Nanobody substitutions against Dictyostelium discoideum psmG1

The target, proteasome assembly chaperone 1 (psmG1): MFGFEIQPVRSRNWEIEEEEDQEVVSVEIPKPSISFVNDNYKLEFNNNNDTPFNIIVSTNGSPSIFVKGCFESNQFDEIADISYSDIKPLKTTNTNTVLNNKCTVYRHKIEKSMIFITVQYDLPSERCFGFTELVLNTFKNVSQVLVLDKILNTHYLSQNYTHPIPPFTRAIFNSLFKNDYSLTPLESSNIIENLSASFLTICQVKYIPACSILNLYESHLNIESVQSFTPIVKSIYPQLFNNSSLKQEDITSQFKLMINALNKRNDKGMYM

The starting nanobody: QVQLQESGGGLVQPGGSLRLSCAASGLTFSYYWMSWVRQAPGEGREWVSMINSDSGSTFYADSVKGRFTIARDNVKNTLYLLMDSLKSDDTAVYYCARYSKSGWPLDHWGQGTQVTVSS

The predicted pose of the binder on its target:
């Protein structure tokens, strides 16, 4: 049928959002652009109507740390950047590639249907539709979208208890996505936001199977938050874990490096 | 306060046409993606059409594709649904609704306007 249930909003969130809408806003919403690293990719995606893509979008923080640390850089080609004229890339140091303020598009060298989009800037909520529209217009034949995202524990509403201890995961998906993976659905009292919301909305109307995996976390990142994605992504896309030469110890060390860098930046913002 | 008010419904013969309007106030209308949703008697709500903030993209349910046209006027803060080739199955209350800034859910709804296609 239509899959995604449509209901009126009757909560206090409606009242809060109404107050925010009355602020002075006179500026047009900035639009993203995509820049391919060479013309061969640009030509391939303009003409590639028959190759279905699987897209994994990782948001800033633990989702992008998972993607960048779990997979070897030699398994992927960097093919494009998605940028905004008002979001300035940060120059990285040799040990701090996670704080780059960029959105990079990768393609798996062997599983060529696999596209990764690591969104390493904080995208304002009003830009999420435009970002999603750019992605889904760029990759014209998409068989599935997986969004790796997060929700702060204080925003999570448990239906029957208050005691699931972060970090843990929940899933929300449209009716086209078949949950053959025993994912735990997000409780219906919760509101999804940002890229998870925009991808699910646009994928539904485009008839694309879509799922968002939400890591529920505390404000200070720990390694368990990042590791929580591993069994889920391995269940959905086991082929991504073939032919890896990385030892688990090396993956864990990469996660710790990136987590420490992100937590150090946040601590400086509080104490500096 | 956000207010959405639909108008333009009525009784029409099969094959006829109607134009629905939705006047919006209390918001920066040009920031929001907008939708039409309908509800037939005794049924759940059915998504009909969606338009992005600047009319650059429109989307339609398969049941209305080619017959309905969504449009918006950001100067007048008005959303439209142009309905052609109406069928008895199009009989419903039609609601104008706004998406939240980042997508789902539809967080503000109008009171609806009745469209009746008599056979």
């Amino acid at each position: 049928m239509f899959g995604f249930e449509i209901q009126p909003v009757r909560s206090r969130n409606w009242e809060i959002e109404e107050e925010e809408d009355q602020e002075v806003v006179s500026v047009e919403i900035p639009k993203p652009s995509i820049s391919f690293v060479n013309d061969n990719y640009k030509l391939e995606f303009n003409n590639n109507n028959d190759t279905p893509f699987n897209i994994i979008v990782s948001t800033n923080g633990s989702p992008s740390i998972f993607v960048k640390g779990c997979f070897e850089s030699n398994q992927f080609d960097e093919i494009a950047d998605i940028s905004y004229s008002d979001i300035k890339p940060l120059k990285t140091t040799n040990t701090n590639t996670v704080l780059n303020n960029k959105c990079t598009v990768y393609r798996h060298k062997i599983e060529k249907s696999m596209i990764f989009i690591t969104v390493q800037y904080d995208l304002p909520s009003e830009r999420c539709f435009g970002f999603t529209e750019l992605v889904l217009n760029t990759f014209k034949n998409v068989s599935q979208v997986l969004v790796l995202d997060k929700i702060l524990n204080t925003h999570y509403l448990s239906q029957n208890y208050t005691h699931p201890i972060p970090p843990f995961t929940r899933a929300i998906f449209n009716s086209l996505f078949k949950n053959d993976y025993s994912l735990t659905p997000l409780e219906s009292s919760n509101i999804i936001e940002n890229l998870s919301a925009s991808f699910l909305t646009i994928c539904q109307v485009k008839y694309i199977p879509a799922c968002s995996i939400l890591n529920l976390y505390e404000s200070h990142l720990n390694i368990e938050s990042v590791q929580s994605f591993t069994p889920i992504v391995k269940s959905i896309y086991p082929q991504l874990f073939n032919n890896s030469s990385l030892k688990q110890e090396d993956i864990t060390s990469q996660f710790k490096l990136m987590i420490n860098a992100l937590n150090k930046r946040n601590d400086k913002g509080m104490y500096m | 306060q956000v207010q959405l008010q639909e108008s333009g419904g009525g009784l029409v013969q099969p094959g006829g046409s109607l134009r629905l309007s939705c006047a919006a106030s209390g918001l920066t209308f040009s920031y929001y993606w907008m939708s039409w949703v309908r509800q037939a008697p005794g049924e759940g709500r059915e998504w009909v059409s969606m338009i992005n903030s600047d009319s650059g993209s429109t989307f339609y349910a398969d049941s209305v594709k080619g017959r309905f046209t969504i449009a918006r006027d950001n100067v007048k803060n008005t959303l439209y649904l142009l309905m052609d080739s109406l069928k008895s199955d199009d009989t419903a209350v039609y609601y104008c609704a706004r998406y939240s800034k980042s997508g789902w859910p539809l967080d503000h709804w109008g009171q609806g306007t009745q469209v009746t296609v008599s056979s």

The site centres on target helices bearing S125, F129, E133, T201, I202 and V205, flanked by loops that include an acidic N-terminal stretch. The starting binder meets it with all three CDRs and part of its framework. Numbering runs sequentially along each chain and follows no antibody scheme.

None of these binders has been made or tested; every structure and outcome is computed. Each round is compared with the parent, the best design up to that point.

1. What is your call on L27->A/G103->F: keep, cut or indifferent? Cut; predicted binding worsens. In the parent, L27 in CDR1 has no lasting target contact, while G103 in CDR3 grazes target F129, A197 and T201. The variant cannot be placed reliably. A phenyl ring may not fit where glycine sits, but either substitution could be responsible.

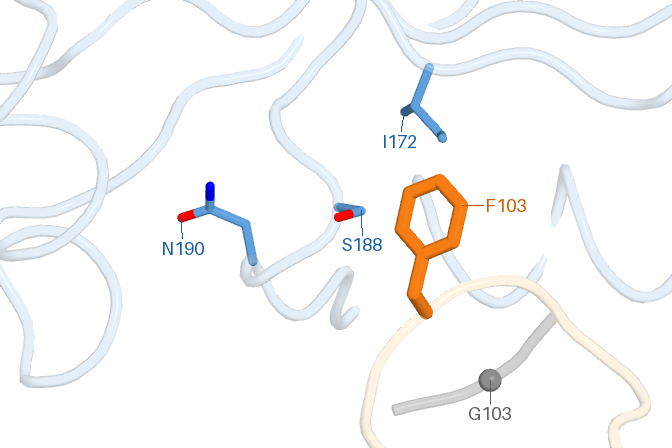
Binder G103->F with target I172, S188 and N190, the parent overlaid on the variant's pose; old side chains are gray, new ones orange and target residues blue. Only one of the repeated predictions is pictured each time, with dashes for its possible hydrogen bonds; the discussion ignores those that don't recur across predictions.

2. Would you expect L27->W/W33->L to loosen the binder's hold? Yes, the modelled hold loosens. The parent's W33, in CDR1, lies against target F129, E133 and I202, and the variant has no dependable pose. Leucine plausibly covers this patch less well than the broad indole, although the change at 27 may also contribute.

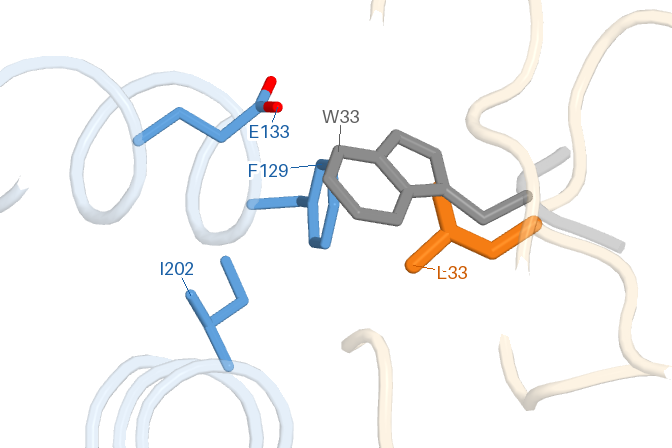
Binder W33->L with target F129, E133 and I202.

3. Could you say whether L27->F/M50->T is favourable for binding? Yes, it is predicted to be favourable, and the variant becomes the parent. In CDR2, the smaller T50 rests on target V205 as methionine did, while binder F27, like leucine, makes no persistent target contact. Elsewhere, binder R45 leaves target P8, and binder R98 loses its salt bridge to target E17. These contacts do not explain the gain, which belongs to the pair.

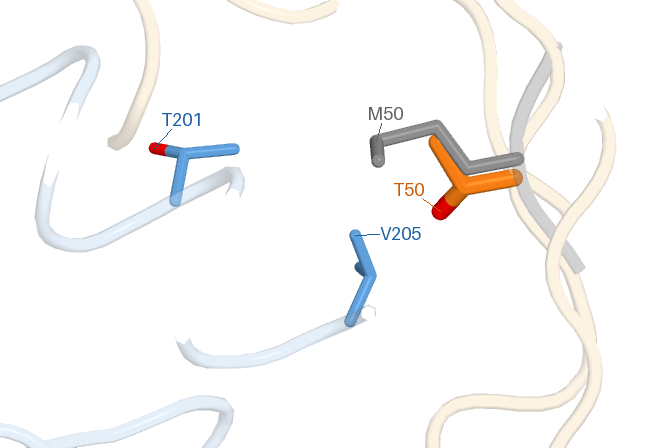
Binder M50->T with target T201 and V205.

4. Keep, cut or indifferent for F27->L/S102->N? Cut; computed binding worsens sharply. The parent's S102, in CDR3, nestles against target S125, C128 and N194 and hydrogen-bonds to the backbones of N194 and S198. No trustworthy pose emerges for the variant. Asparagine may be too large for this niche, but the return to L27 confounds that reading.

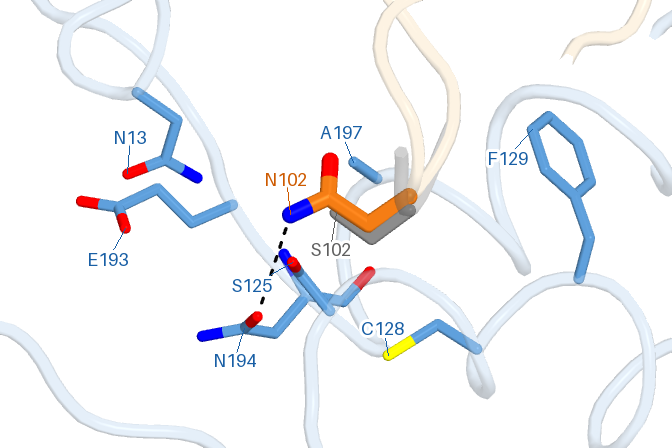
Binder S102->N with target S125, C128, F129, N194 and their neighbours.

5. Should F27->L/K101->Q loosen the hold? Yes, the predicted hold loosens greatly. The parent's K101, in CDR3, only brushes target S125, E126 and F129, and the variant's placement is uncertain. Losing a positive charge near E126 could matter, as could losing binder F27.

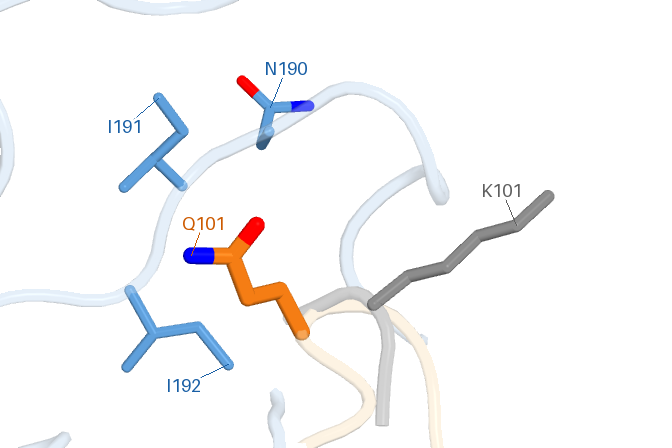
Binder K101->Q with target N190, I191 and I192, the parent overlaid.

6. Is F27->L/K101->M a favourable change? No, it is computed to be strongly unfavourable. Methionine keeps much of lysine's length without its charge, and again no reliable pose is found. Rounds 4 to 6 all include F27->L, so their losses may share that cause and cannot be pinned on CDR3.

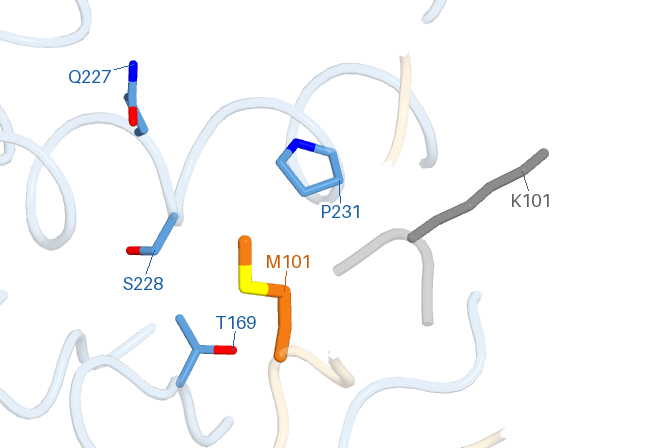
Binder K101->M with target T169, Q227, S228 and P231, the parent overlaid.

7. Give me a call on Y31->R/F59->Y: keep, cut or indifferent? Keep; predicted binding improves, and both substitutions carry forward. In CDR1, Y31 lay against target V27 and I29 and hydrogen-bonded to the V27 backbone; R31 here retains only the I29 contact. In CDR2, Y59 covers target V205 and K206 as phenylalanine did. Arginine may suit the acidic stretch nearby, but no new salt bridge appears, and neither substitution is isolated.

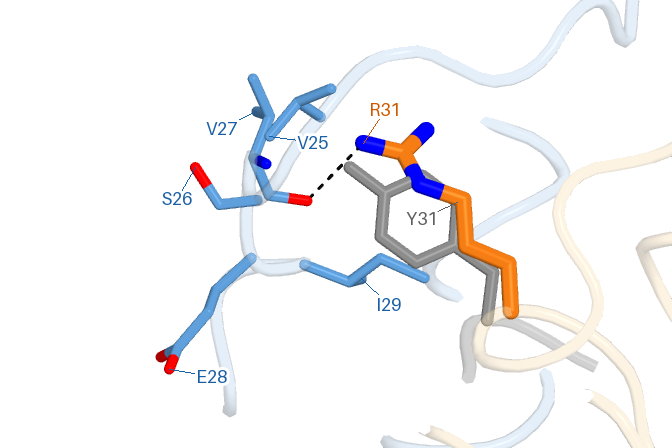
Binder Y31->R with target V25, S26, V27, E28 and I29.

8. Would R31->D loosen the hold? Yes, the modelled hold loosens considerably. Binder D31 scarcely reaches target I29, where arginine rested, and the pose shifts. Binder V2 and Y32 pick up target E19, and binder T28 picks up target Q22, while binder R45 loses target I6. Aspartate is probably too short to pack well, and the acidic stretch may repel it.

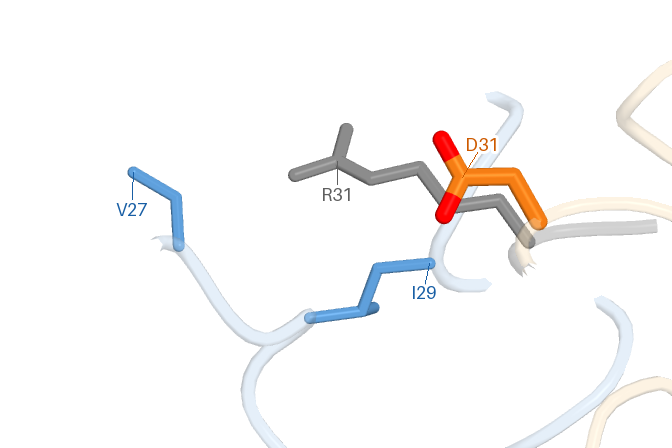
Binder R31->D with target V27 and I29.

9. Could you say whether Y59->F/K101->H is favourable? It is about neutral in the prediction, and the parent stays. The binder docks differently: its residue 59 moves from target V205 and K206 to E126 and F129. Its residue 101 trades target S125 for S188, I191 and a hydrogen bond to the N190 backbone. With the interface rearranged, the tie says little about either substitution at the original site.

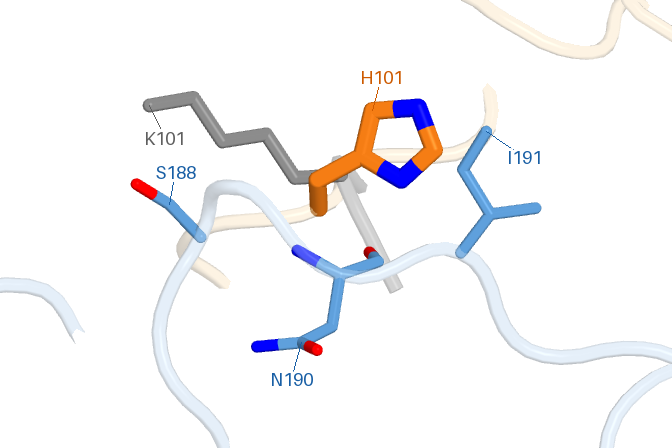
Binder K101->H with target S188, N190 and I191, the parent overlaid.

10. Your call on S100->T: keep, cut or indifferent? Keep; computed binding improves, giving a new parent. Serine and threonine at this CDR3 position both just skim target F129, while framework D62 gains packing against target Y207. The local contacts offer no explanation, though threonine's branched side chain may steady the loop.

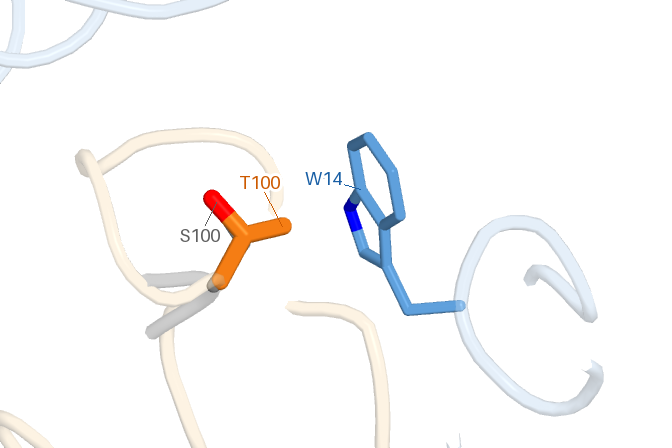
Binder S100->T with target W14.

11. Do you expect R31->N/D107->Q to loosen the hold? Yes, it is predicted to loosen. In this parent, R31 rests on target I29 and hydrogen-bonds to the V27 backbone, whereas N31 only grazes that segment. In CDR3, Q107 exchanges a glancing contact with target R10 for packing on E17 and a hydrogen bond to its backbone. Among other changes, binder R98 gains a salt bridge to target D21, and binder W47 loses target Y207. The new contacts may not repay the loss at 31, but the two effects cannot be separated.

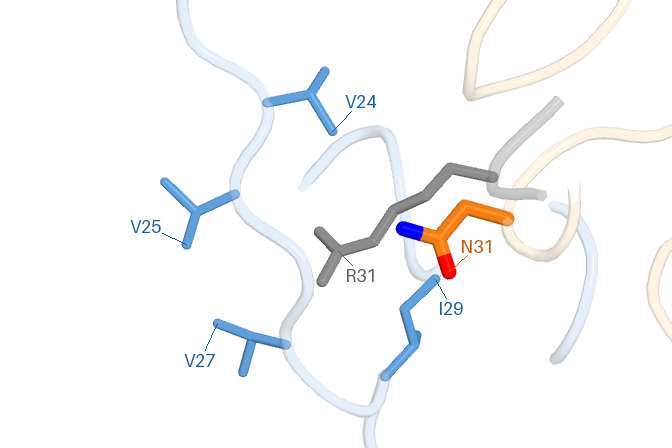
Binder R31->N with target V24, V25, V27 and I29.

12. Is R98->V favourable for binding? No, it is modelled as highly unfavourable. Neither the parent's R98, at the base of CDR3, nor the valine holds a steady target contact, yet the binder adopts another pose. Arginine may support the loop's shape or attract the acidic target from a distance.

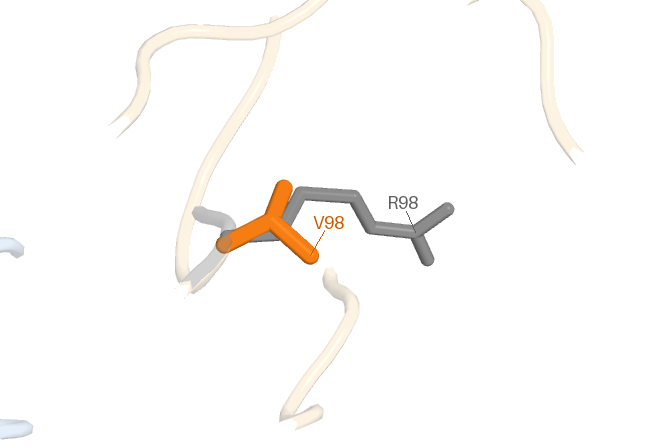
Binder R98->V, the parent overlaid, with no target residue near enough to draw.

13. Keep, cut or indifferent for G103->Q? Cut; predicted binding is far worse. Binder G103 sits lightly against target F129, A197 and T201. Q103 instead meets target P185 and hydrogen-bonds to the L186 backbone in a different pose. The original arrangement probably leaves little room for a side chain, which also fits round 1.

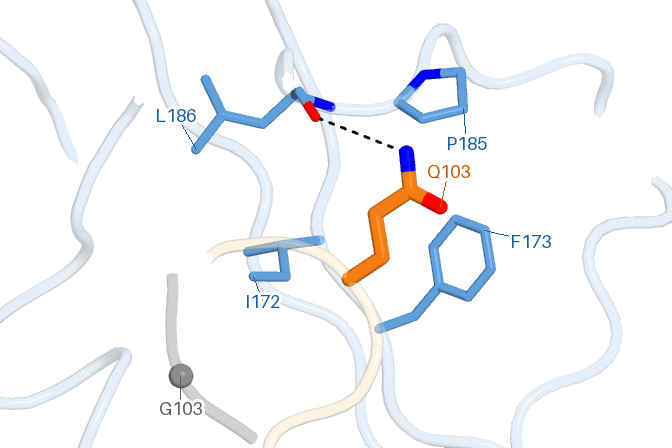
Binder G103->Q with target I172, F173, P185 and L186, the parent overlaid.

14. Would you expect G26->D/T100->Y to loosen the hold? Yes, the computed hold loosens. The binder settles differently: its CDR1 residue 26 loses a faint contact with target E19, and its residue 100 moves from target F129 to S188. Charge repulsion at 26 or excess bulk at 100 could each account for this.

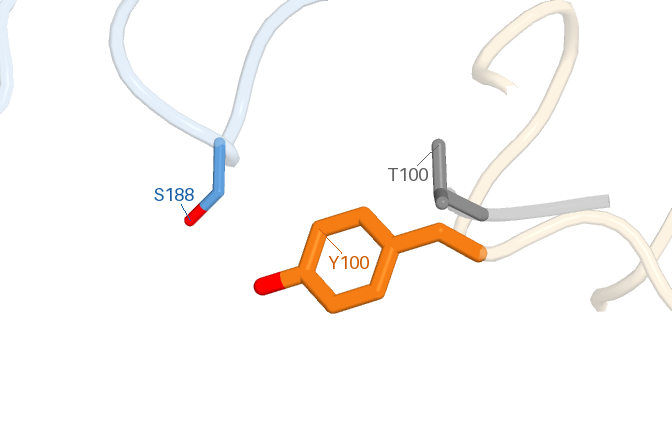
Binder T100->Y with target S188, the parent overlaid.

The best design overall comes from round 10 and carries L27->F/Y31->R/M50->T/F59->Y/S100->T. It is predicted to bind far better than the start, and its interface is modelled with confidence.

Its sequence: QVQLQESGGGLVQPGGSLRLSCAASGFTFSRYWMSWVRQAPGEGREWVSTINSDSGSTYYADSVKGRFTIARDNVKNTLYLLMDSLKSDDTAVYYCARYTKSGWPLDHWGQGTQVTVSS

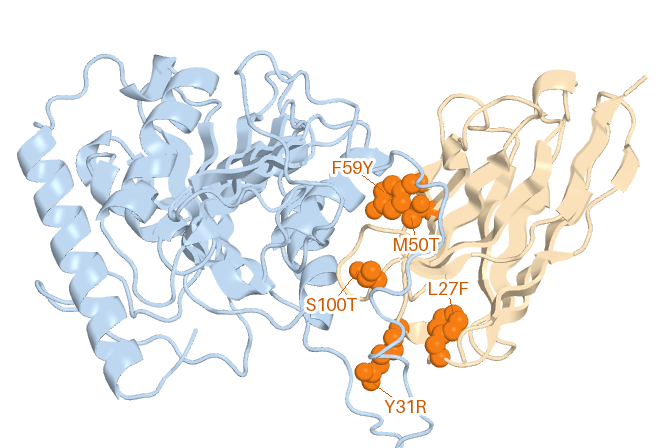
The final complex, with the target pale blue, the binder pale orange and side chains that differ from the start as orange spheres.

The predictions favour a binder that lays aromatic side chains over the target's helices: W33 and Y99 around target F129, and W47 and Y59 around target V205. Binder N52 and S57 supply hydrogen bonds to target E133, and the small S102 bonds to the target backbone. On the flanking loops, binder W104 covers target I192, and binder R45 and W109 meet target I6.

In the binder, they also favour a long side chain at 31 that reaches target I29, arginine at 98, threonine at 100 and glycine at 103, with F27 and T50 supported as a pair. They argue against aspartate at 31, valine at 98 and bulk at 103. Shrinking W33 or enlarging S102 also looks risky, though each appears only alongside another substitution.